# Side-chain changes in a minibinder against a UspA domain-containing protein

The target was a UspA domain-containing protein from Actinomycetes.

Target sequence: MTVLIGYVPTPVGEAALEAGLVEAAAHGDDAVILNSPRRGSTVDANLVGPEAEARLVAAAAERGVTASVDHAEHGADIVDAFSTAIERTGARLVVIGLRRRSPVGKLVMGSDAQRLLLELDAPVLAVKPAR

Starting binder sequence: SIEAAKALLLEILRMWDDFPDDASIYVNFGRPDDRGIPPGIYVRSPSSGARVRVAPDLDDISEADARRIARELARILSGSLDDDDDD

A model of the two together, with the target as the first chain:
């Protein structure tokens, strides 16, 4: 079976990766790591390049998990990107990070995580970032 | 109702900072998963061992009741209901 992990190279994304790999290892699943930078951003800081991809696959292999990295279509709505990935992979669990309220106190988490929890048809596990 | 369960989820998310640092939420509003786990909202803290399920067929509740339940969940996961003098 497949665990779909929502990942960006931030503390939130690393928490999702850790929890997702633990879940996959515990149940003999493989993992698909979905790199899904925010829509409309011209900043590519959250894109996973080939060297980072190799690191992610190696980190999964250290836990006995076969993993691959997939990339969300640029500009795609986040729920649509995850839904497309679920259909493509047959994922039975989606893992995301759920960070604390922003410094300005507007949201408990990013609006993307809230939408994923409410709108995806697959089960969703959300974890807090380290610290 | 599913609508009531989603309202509770939103209140939990509003209070996410009050939940323990190792807390996680598992949400399934559809069919039981491949291991037969019933749908619902599951909130847990590995360090305390606390695990709480809220069924998706929750009776309709007021916003105030949803907030009260979310606050209680945060308290349970923080170990306050353990009441045990871990001293």
């Amino acid at each position: 079976m497949t665990v779909l992990i929502g990942y960006v190279p931030t503390p939130v994304g690393e928490a999702a990766l850790e929890a997702g790999l633990v879940e996959a290892a515990a149940h003999g699943d493989d993992a698909v790591i979905l790199n899904s930078p925010r829509r409309g951003s011209t900043v590519d800081a959250n894109l996973v390049g080939p060297e980072a991809e190799a690191r992610l696959v190696a980190a999964a292999a250290e836990r006995g998990v076969t993993a691959s990295v997939d990339h969300a279509e640029h500009g795609a709505d986040i729920v649509d990107a995850f839904s497309t990935a679920i259909e493509r992979t047959g994922a039975r669990l989606v893992v995301i990070g759920l960070r604390r309220r922003s410094p300005v106190g507007k949201l408990v988490m990013g609006s993307d995580a809230q939408r994923l929890l409410l709108e995806l048809d697959a089960p969703v596990l959300a974890v807090k970032p380290a610290r | 109702s599913i609508e009531a369960a989603k309202a509770l989820l939103l209140e939990i998310l509003r209070m996410w900072d009050d939940f323990p640092d190792d807390a996680s939420i598992y949400v399934n509003f559809g069919r039981p998963d491949d291991r037969g786990i019933p749908p619902g909202i599951y909130v847990r803290s590995p360090s305390s061992g606390a695990r709480v399920r809220v069924a998706p067929d929750l009776d309709d509740i007021s916003e105030a009741d949803a907030r009260r339940i979310a606050r209680e969940l945060a308290r349970i996961l923080s170990g306050s209901l353990d009441d045990d003098d871990d001293d």

Nothing here rests on binding measurements; every structure and outcome is a prediction.

## Round 1: I25F

I25F, in the binder's first strand, was disfavored by the calculation relative to the starting design. I25 made a backbone-to-backbone hydrogen bond with target A126, as paired strands do. The phenylalanine kept that bond and added packing against target L98, L117 and A126, while binder D21 gained a salt bridge with target R100.

However, binder L13 lost its contact with target L98, and binder W16 lost its hydrogen bond to that residue's backbone. The ring may have made room for itself at its neighbors' expense. The change was dropped.

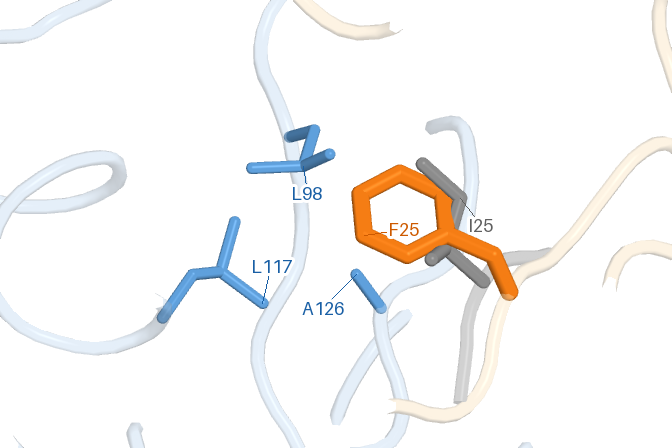
I25F with target L98, L117 and A126, showing the old side chain in gray, the new one in orange and target residues in blue. Dashes in these pictures mark polar contacts in a single prediction; the discussion ignores those that don't recur across predictions.

## Round 2: I25L and R35D

The calculation favored I25L, in the first strand, together with R35D, in a loop, and the pair became the best design so far. L25 kept the backbone bond to target A126 and rested against target L117, while binder W16 gained contact with target M109. R35 had both lain against and hydrogen-bonded to target H27; D35 retained only a hydrogen bond.

Leucine may fit this hydrophobic patch without the crowding of phenylalanine, and aspartate can accept a hydrogen bond from histidine. Since the changes came together, neither can be credited alone.

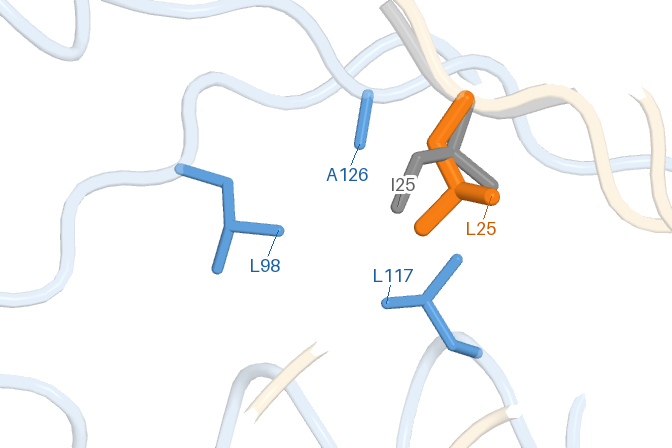
I25L with target L98, L117 and A126.

## Round 3: V27L

With V27L, further along the first strand, the binder was less likely to bind, by the model, than the best design so far. Both residues touched target L117 and shared a backbone hydrogen bond with target V124, so the contacts did not explain the result. Valine's branching at the beta carbon suits strands, which may have mattered here. V27 stayed.

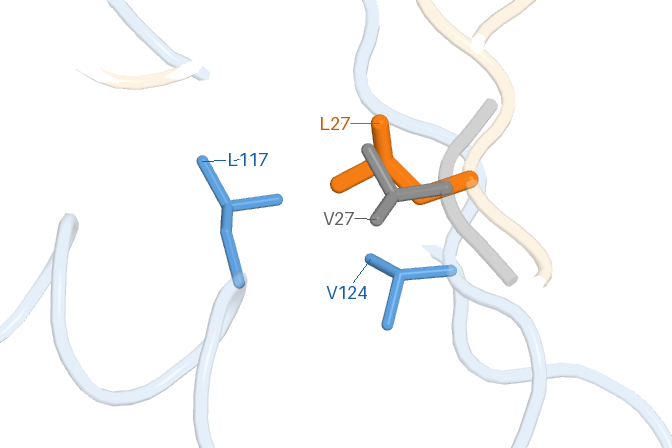
V27L beside target L117 and V124.

## Round 4: V27F

V27F, at the same strand position, was also disfavored by the calculation. The ring kept valine's contact with target L117 and its backbone bond to target V124, but found no new partner. With both larger replacements faring worse, a reasonable inference is that this site suits a compact side chain.

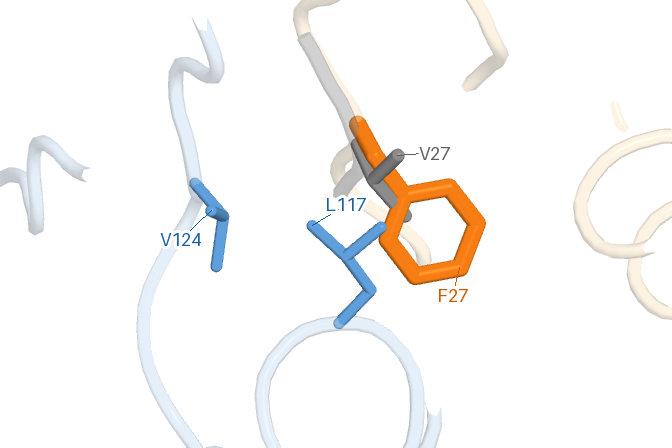
V27F beside target L117 and V124.

## Round 5: L13M

L13M, in the binder's first helix, left the prediction about the same and was not kept. L13 sat against target Q114 and L117. The longer, flexible methionine also reached target M109 and L118, but binder W16 lost its own contact with M109. The gain and loss may have offset each other.

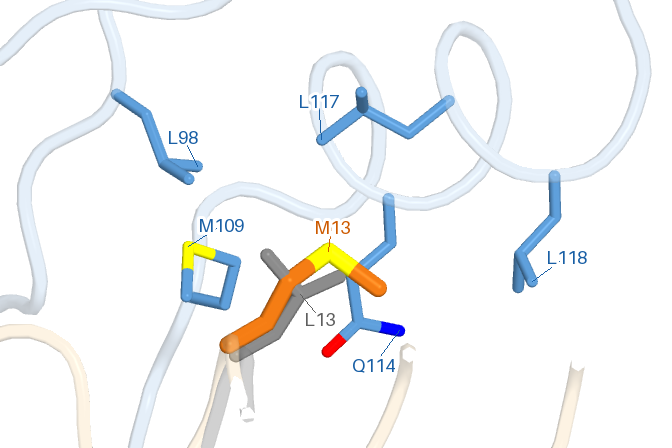
L13M among target L98, M109, Q114, L117 and L118.

## Round 6: L13F

The model rated L13F, at the same helix position, less likely to bind. Phenylalanine preserved leucine's contacts with target Q114 and L117 and added target L98 and M109. The contacts alone gave no reason for the decline, although a rigid ring may be harder to accommodate here than an aliphatic chain. L13 was retained.

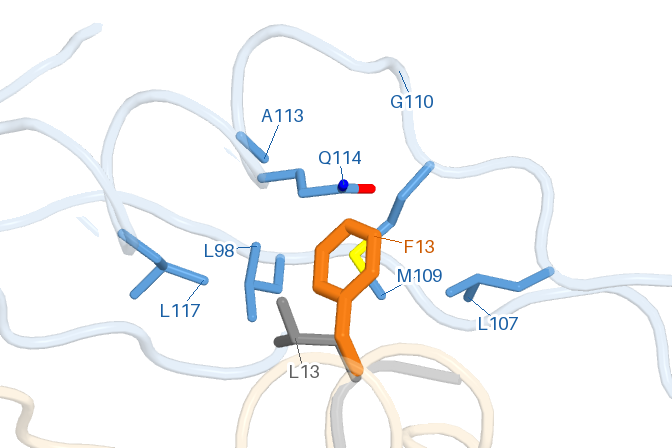
L13F with nearby target residues, including L98, M109, Q114 and L117.

## Round 7: D17W

D17W, toward the end of the first helix, was disfavored by the calculation and discarded. In the best design so far, D17 lay against target R100 and R101 and formed a salt bridge with R101. Tryptophan still touched R100 and reached target L107, but gave up the interactions with R101. Binder W16 also lost contact with target M109.

A small acidic residue complements this arginine-bearing loop, and the added hydrophobic contact probably could not make up for losing it.

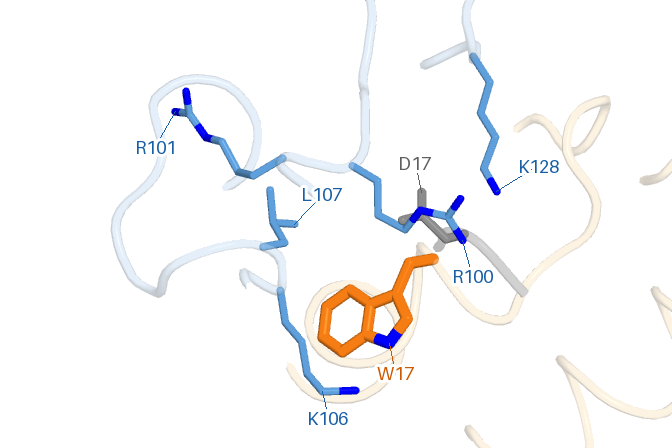
D17W with target R100, R101, K106, L107 and K128.

## Round 8: Y26G

Y26G, in the first strand, made binding less likely by the model, so the tyrosine stayed. Its ring had covered target L93 and P123, whereas glycine only grazed target V124 and L125. Elsewhere, binder W16 lost contact with target M109, and binder D35 lost its hydrogen bond to target H27.

The likely cost was the missing hydrophobic packing, perhaps compounded by glycine loosening the strand that paired with the target.

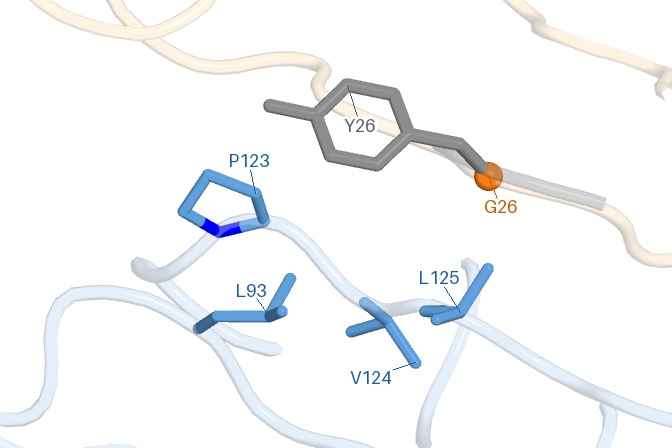
Y26G with target L93, P123, V124 and L125.

## Round 9: W16Y

The calculation disfavored W16Y, in the first helix, and it was not carried forward. W16 nestled against target L98, M109 and K128, hydrogen-bonded to the backbone of L98, and used its own backbone to bond with K128. Tyrosine kept much of this but lost the L98 hydrogen bond and the M109 contact.

Being aromatic was apparently not enough. Tryptophan's indole offers a broader surface and an NH donor in a place that the tyrosine hydroxyl probably could not match.

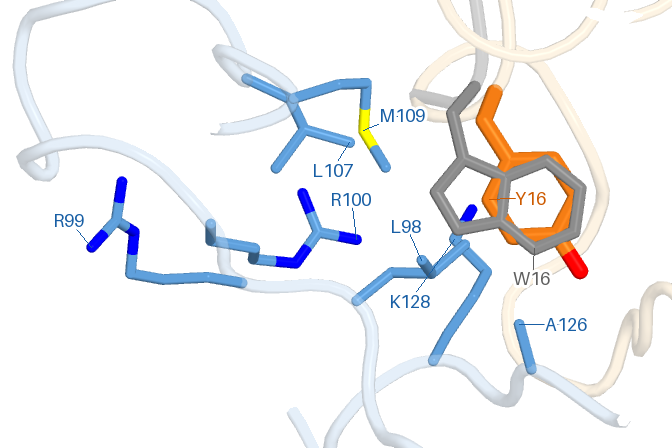
W16Y with surrounding target residues, including L98, M109 and K128.

## Round 10: S24T

S24T, in the first strand, was favored by the calculation and joined I25L and R35D in the best design so far. Going into this round, S24 only brushed target L125, A126 and V127. Threonine settled against V127.

Its extra methyl group offers nonpolar surface to the valine, and its beta branching suits a strand. Either effect, or both, could account for the gain.

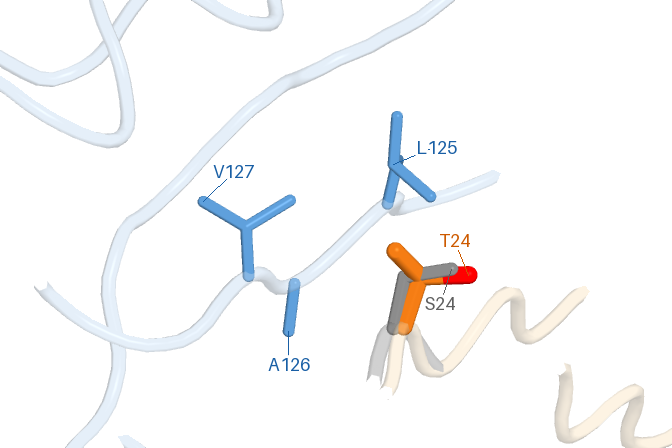
S24T alongside target L125, A126 and V127.

## Round 11: S48T and I61L

The loop changes S48T and I61L were together neither favored nor disfavored against the new best design so far, and were left out. Neither position had a lasting contact with the target before or after. Unlike the threonine of round 10, this one had no target surface to meet.

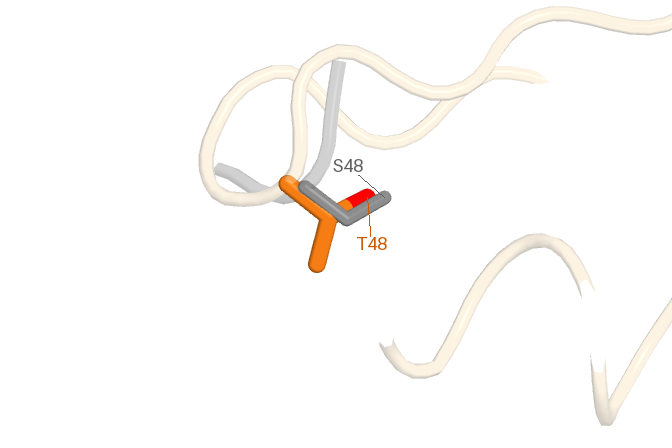
S48T, with no target residue near enough to draw.

## Round 12: A55P

A55P, in a binder loop, was about as likely to bind, by the model, and was not adopted. Neither alanine nor proline engaged the target consistently. Proline restricts the backbone and can stiffen a loop, but any such effect brought no computed benefit here.

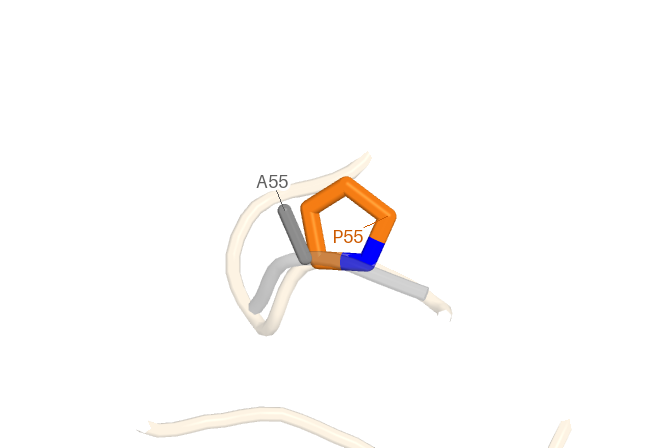
A55P, with no target residue within drawing range.

## Round 13: P20W

P20W, in the loop between the first helix and first strand, was strongly disfavored by the calculation. P20 made only glancing contact with target K128. W20 formed a hydrogen bond to K128 through its backbone, and binder Y26 gained contact with target L125.

These gains did not explain so large a decline. Proline may have shaped the turn that held the helix and strand in position, a job that a bulky tryptophan with a freer backbone might do poorly. P20 was kept.

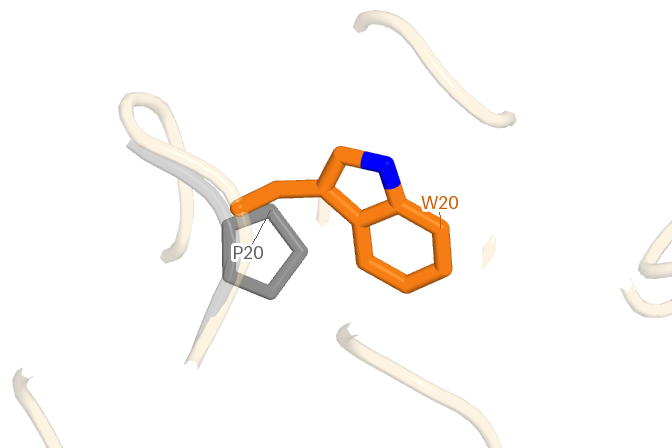
P20W, with no target residue close enough to appear.

## Round 14: V54I

V54I, in the binder's third strand, made no appreciable difference to the calculation and was set aside. Neither side chain was in steady contact with the target. Binder L9 lost its contact with target L117, without an evident cost.

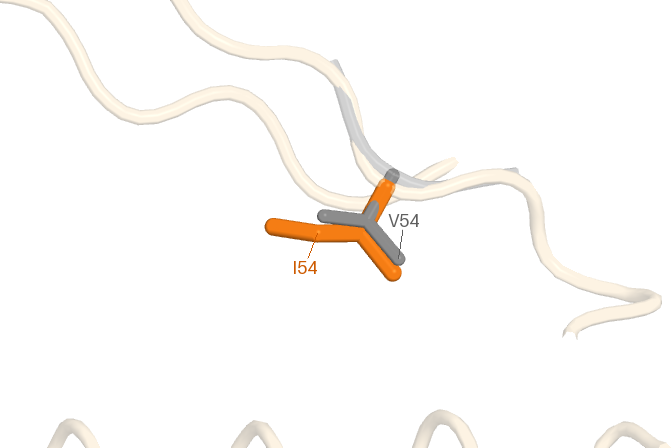
V54I, with no target residue near enough to show.

## Round 15: P32V and I61L

Combining the loop changes P32V and I61L left the modelled likelihood of binding essentially level, and neither was kept. Old and new residues alike lacked a persistent target contact. In contrast to round 13, losing a proline was tolerated in this pairing, though both the site and the replacement differed.

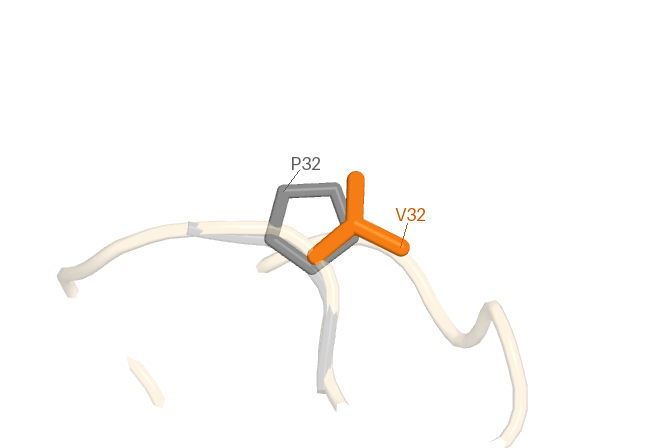
P32V, with no target residue in range to be drawn.

## Round 16: M15L

The calculation was indifferent to M15L, in the first helix, so M15 remained. Although next to binder W16 in sequence, neither methionine nor leucine held a contact with the target. Successive helix residues point about 100 degrees apart, which probably turned this one away from the interface.

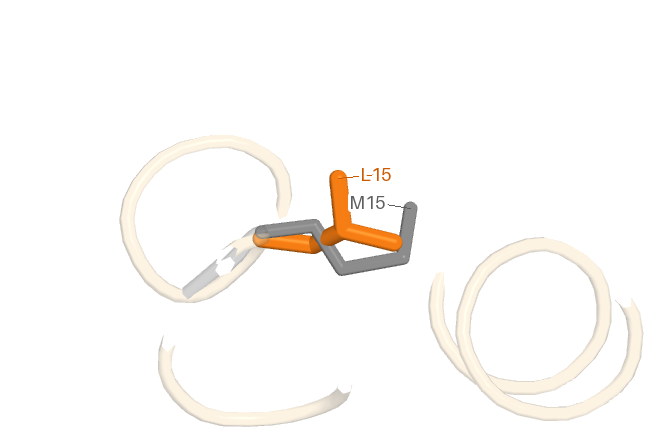
M15L, with no target residue close enough to include.

## Round 17: L13Y

L13Y, in the first helix, was less likely to bind, by the model, and was dropped. In the best design so far, L13 touched target M109, Q114 and L117. Tyrosine kept Q114 but exchanged the others for target L98 and A113. Binder W16 also lost contact with target M109, binder D17 lost a hydrogen bond to the target R100 backbone, and binder V27 lost contact with target L117.

Taken with rounds 5 and 6, this suggested that position 13 accommodates aliphatic side chains better than aromatic rings.

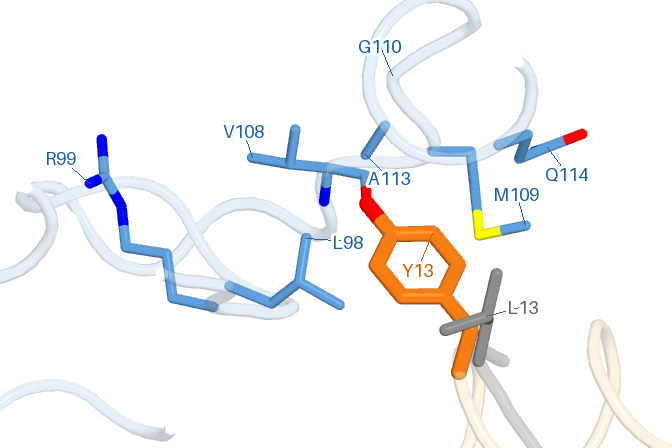
L13Y with neighboring target residues, including L98, M109, A113 and Q114.

## The final design and what this target wants

The best design overall came from round 10. It carried I25L, R35D and S24T, was favored by the calculation over the start, and had a confidently predicted interface.

Final binder sequence: SIEAAKALLLEILRMWDDFPDDATLYVNFGRPDDDGIPPGIYVRSPSSGARVRVAPDLDDISEADARRIARELARILSGSLDDDDDD

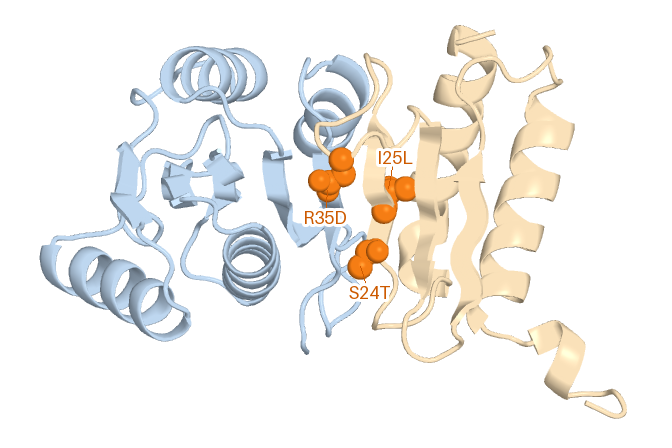
The final complex, with the target in pale blue, the binder in pale orange and the side chains changed by S24T, I25L and R35D as orange spheres.

The predictions favored a binder that met the target with a strand and a helix. In the strand, binder L25 and V27 paired through their backbones with target A126 and V124. The preferred side chains were threonine at 24 against target V127, tyrosine rather than glycine at 26 over target L93 and P123, and compact valine at 27. Leucine at 25 was favored in combination with the loop residue D35, which hydrogen-bonded to target H27.

In the helix, binder K6, L9 and L10 together covered target Q114, L117 and L118, though they were never varied. Position 13 suited leucine or methionine. Position 16 favored tryptophan, with its packing and its hydrogen bond to the target L98 backbone. Position 17 favored aspartate, which in the final model bonded to the backbone of target R100 and R101.

The predictions argued against aromatic rings at binder positions 13, 25 and 27, leucine at 27, tyrosine at 16, and tryptophan in place of D17 or, especially, P20. Changes away from the interface made little difference. Within it, the favored changes were modest in shape, and bulky replacements fared worse even when they touched more of the target.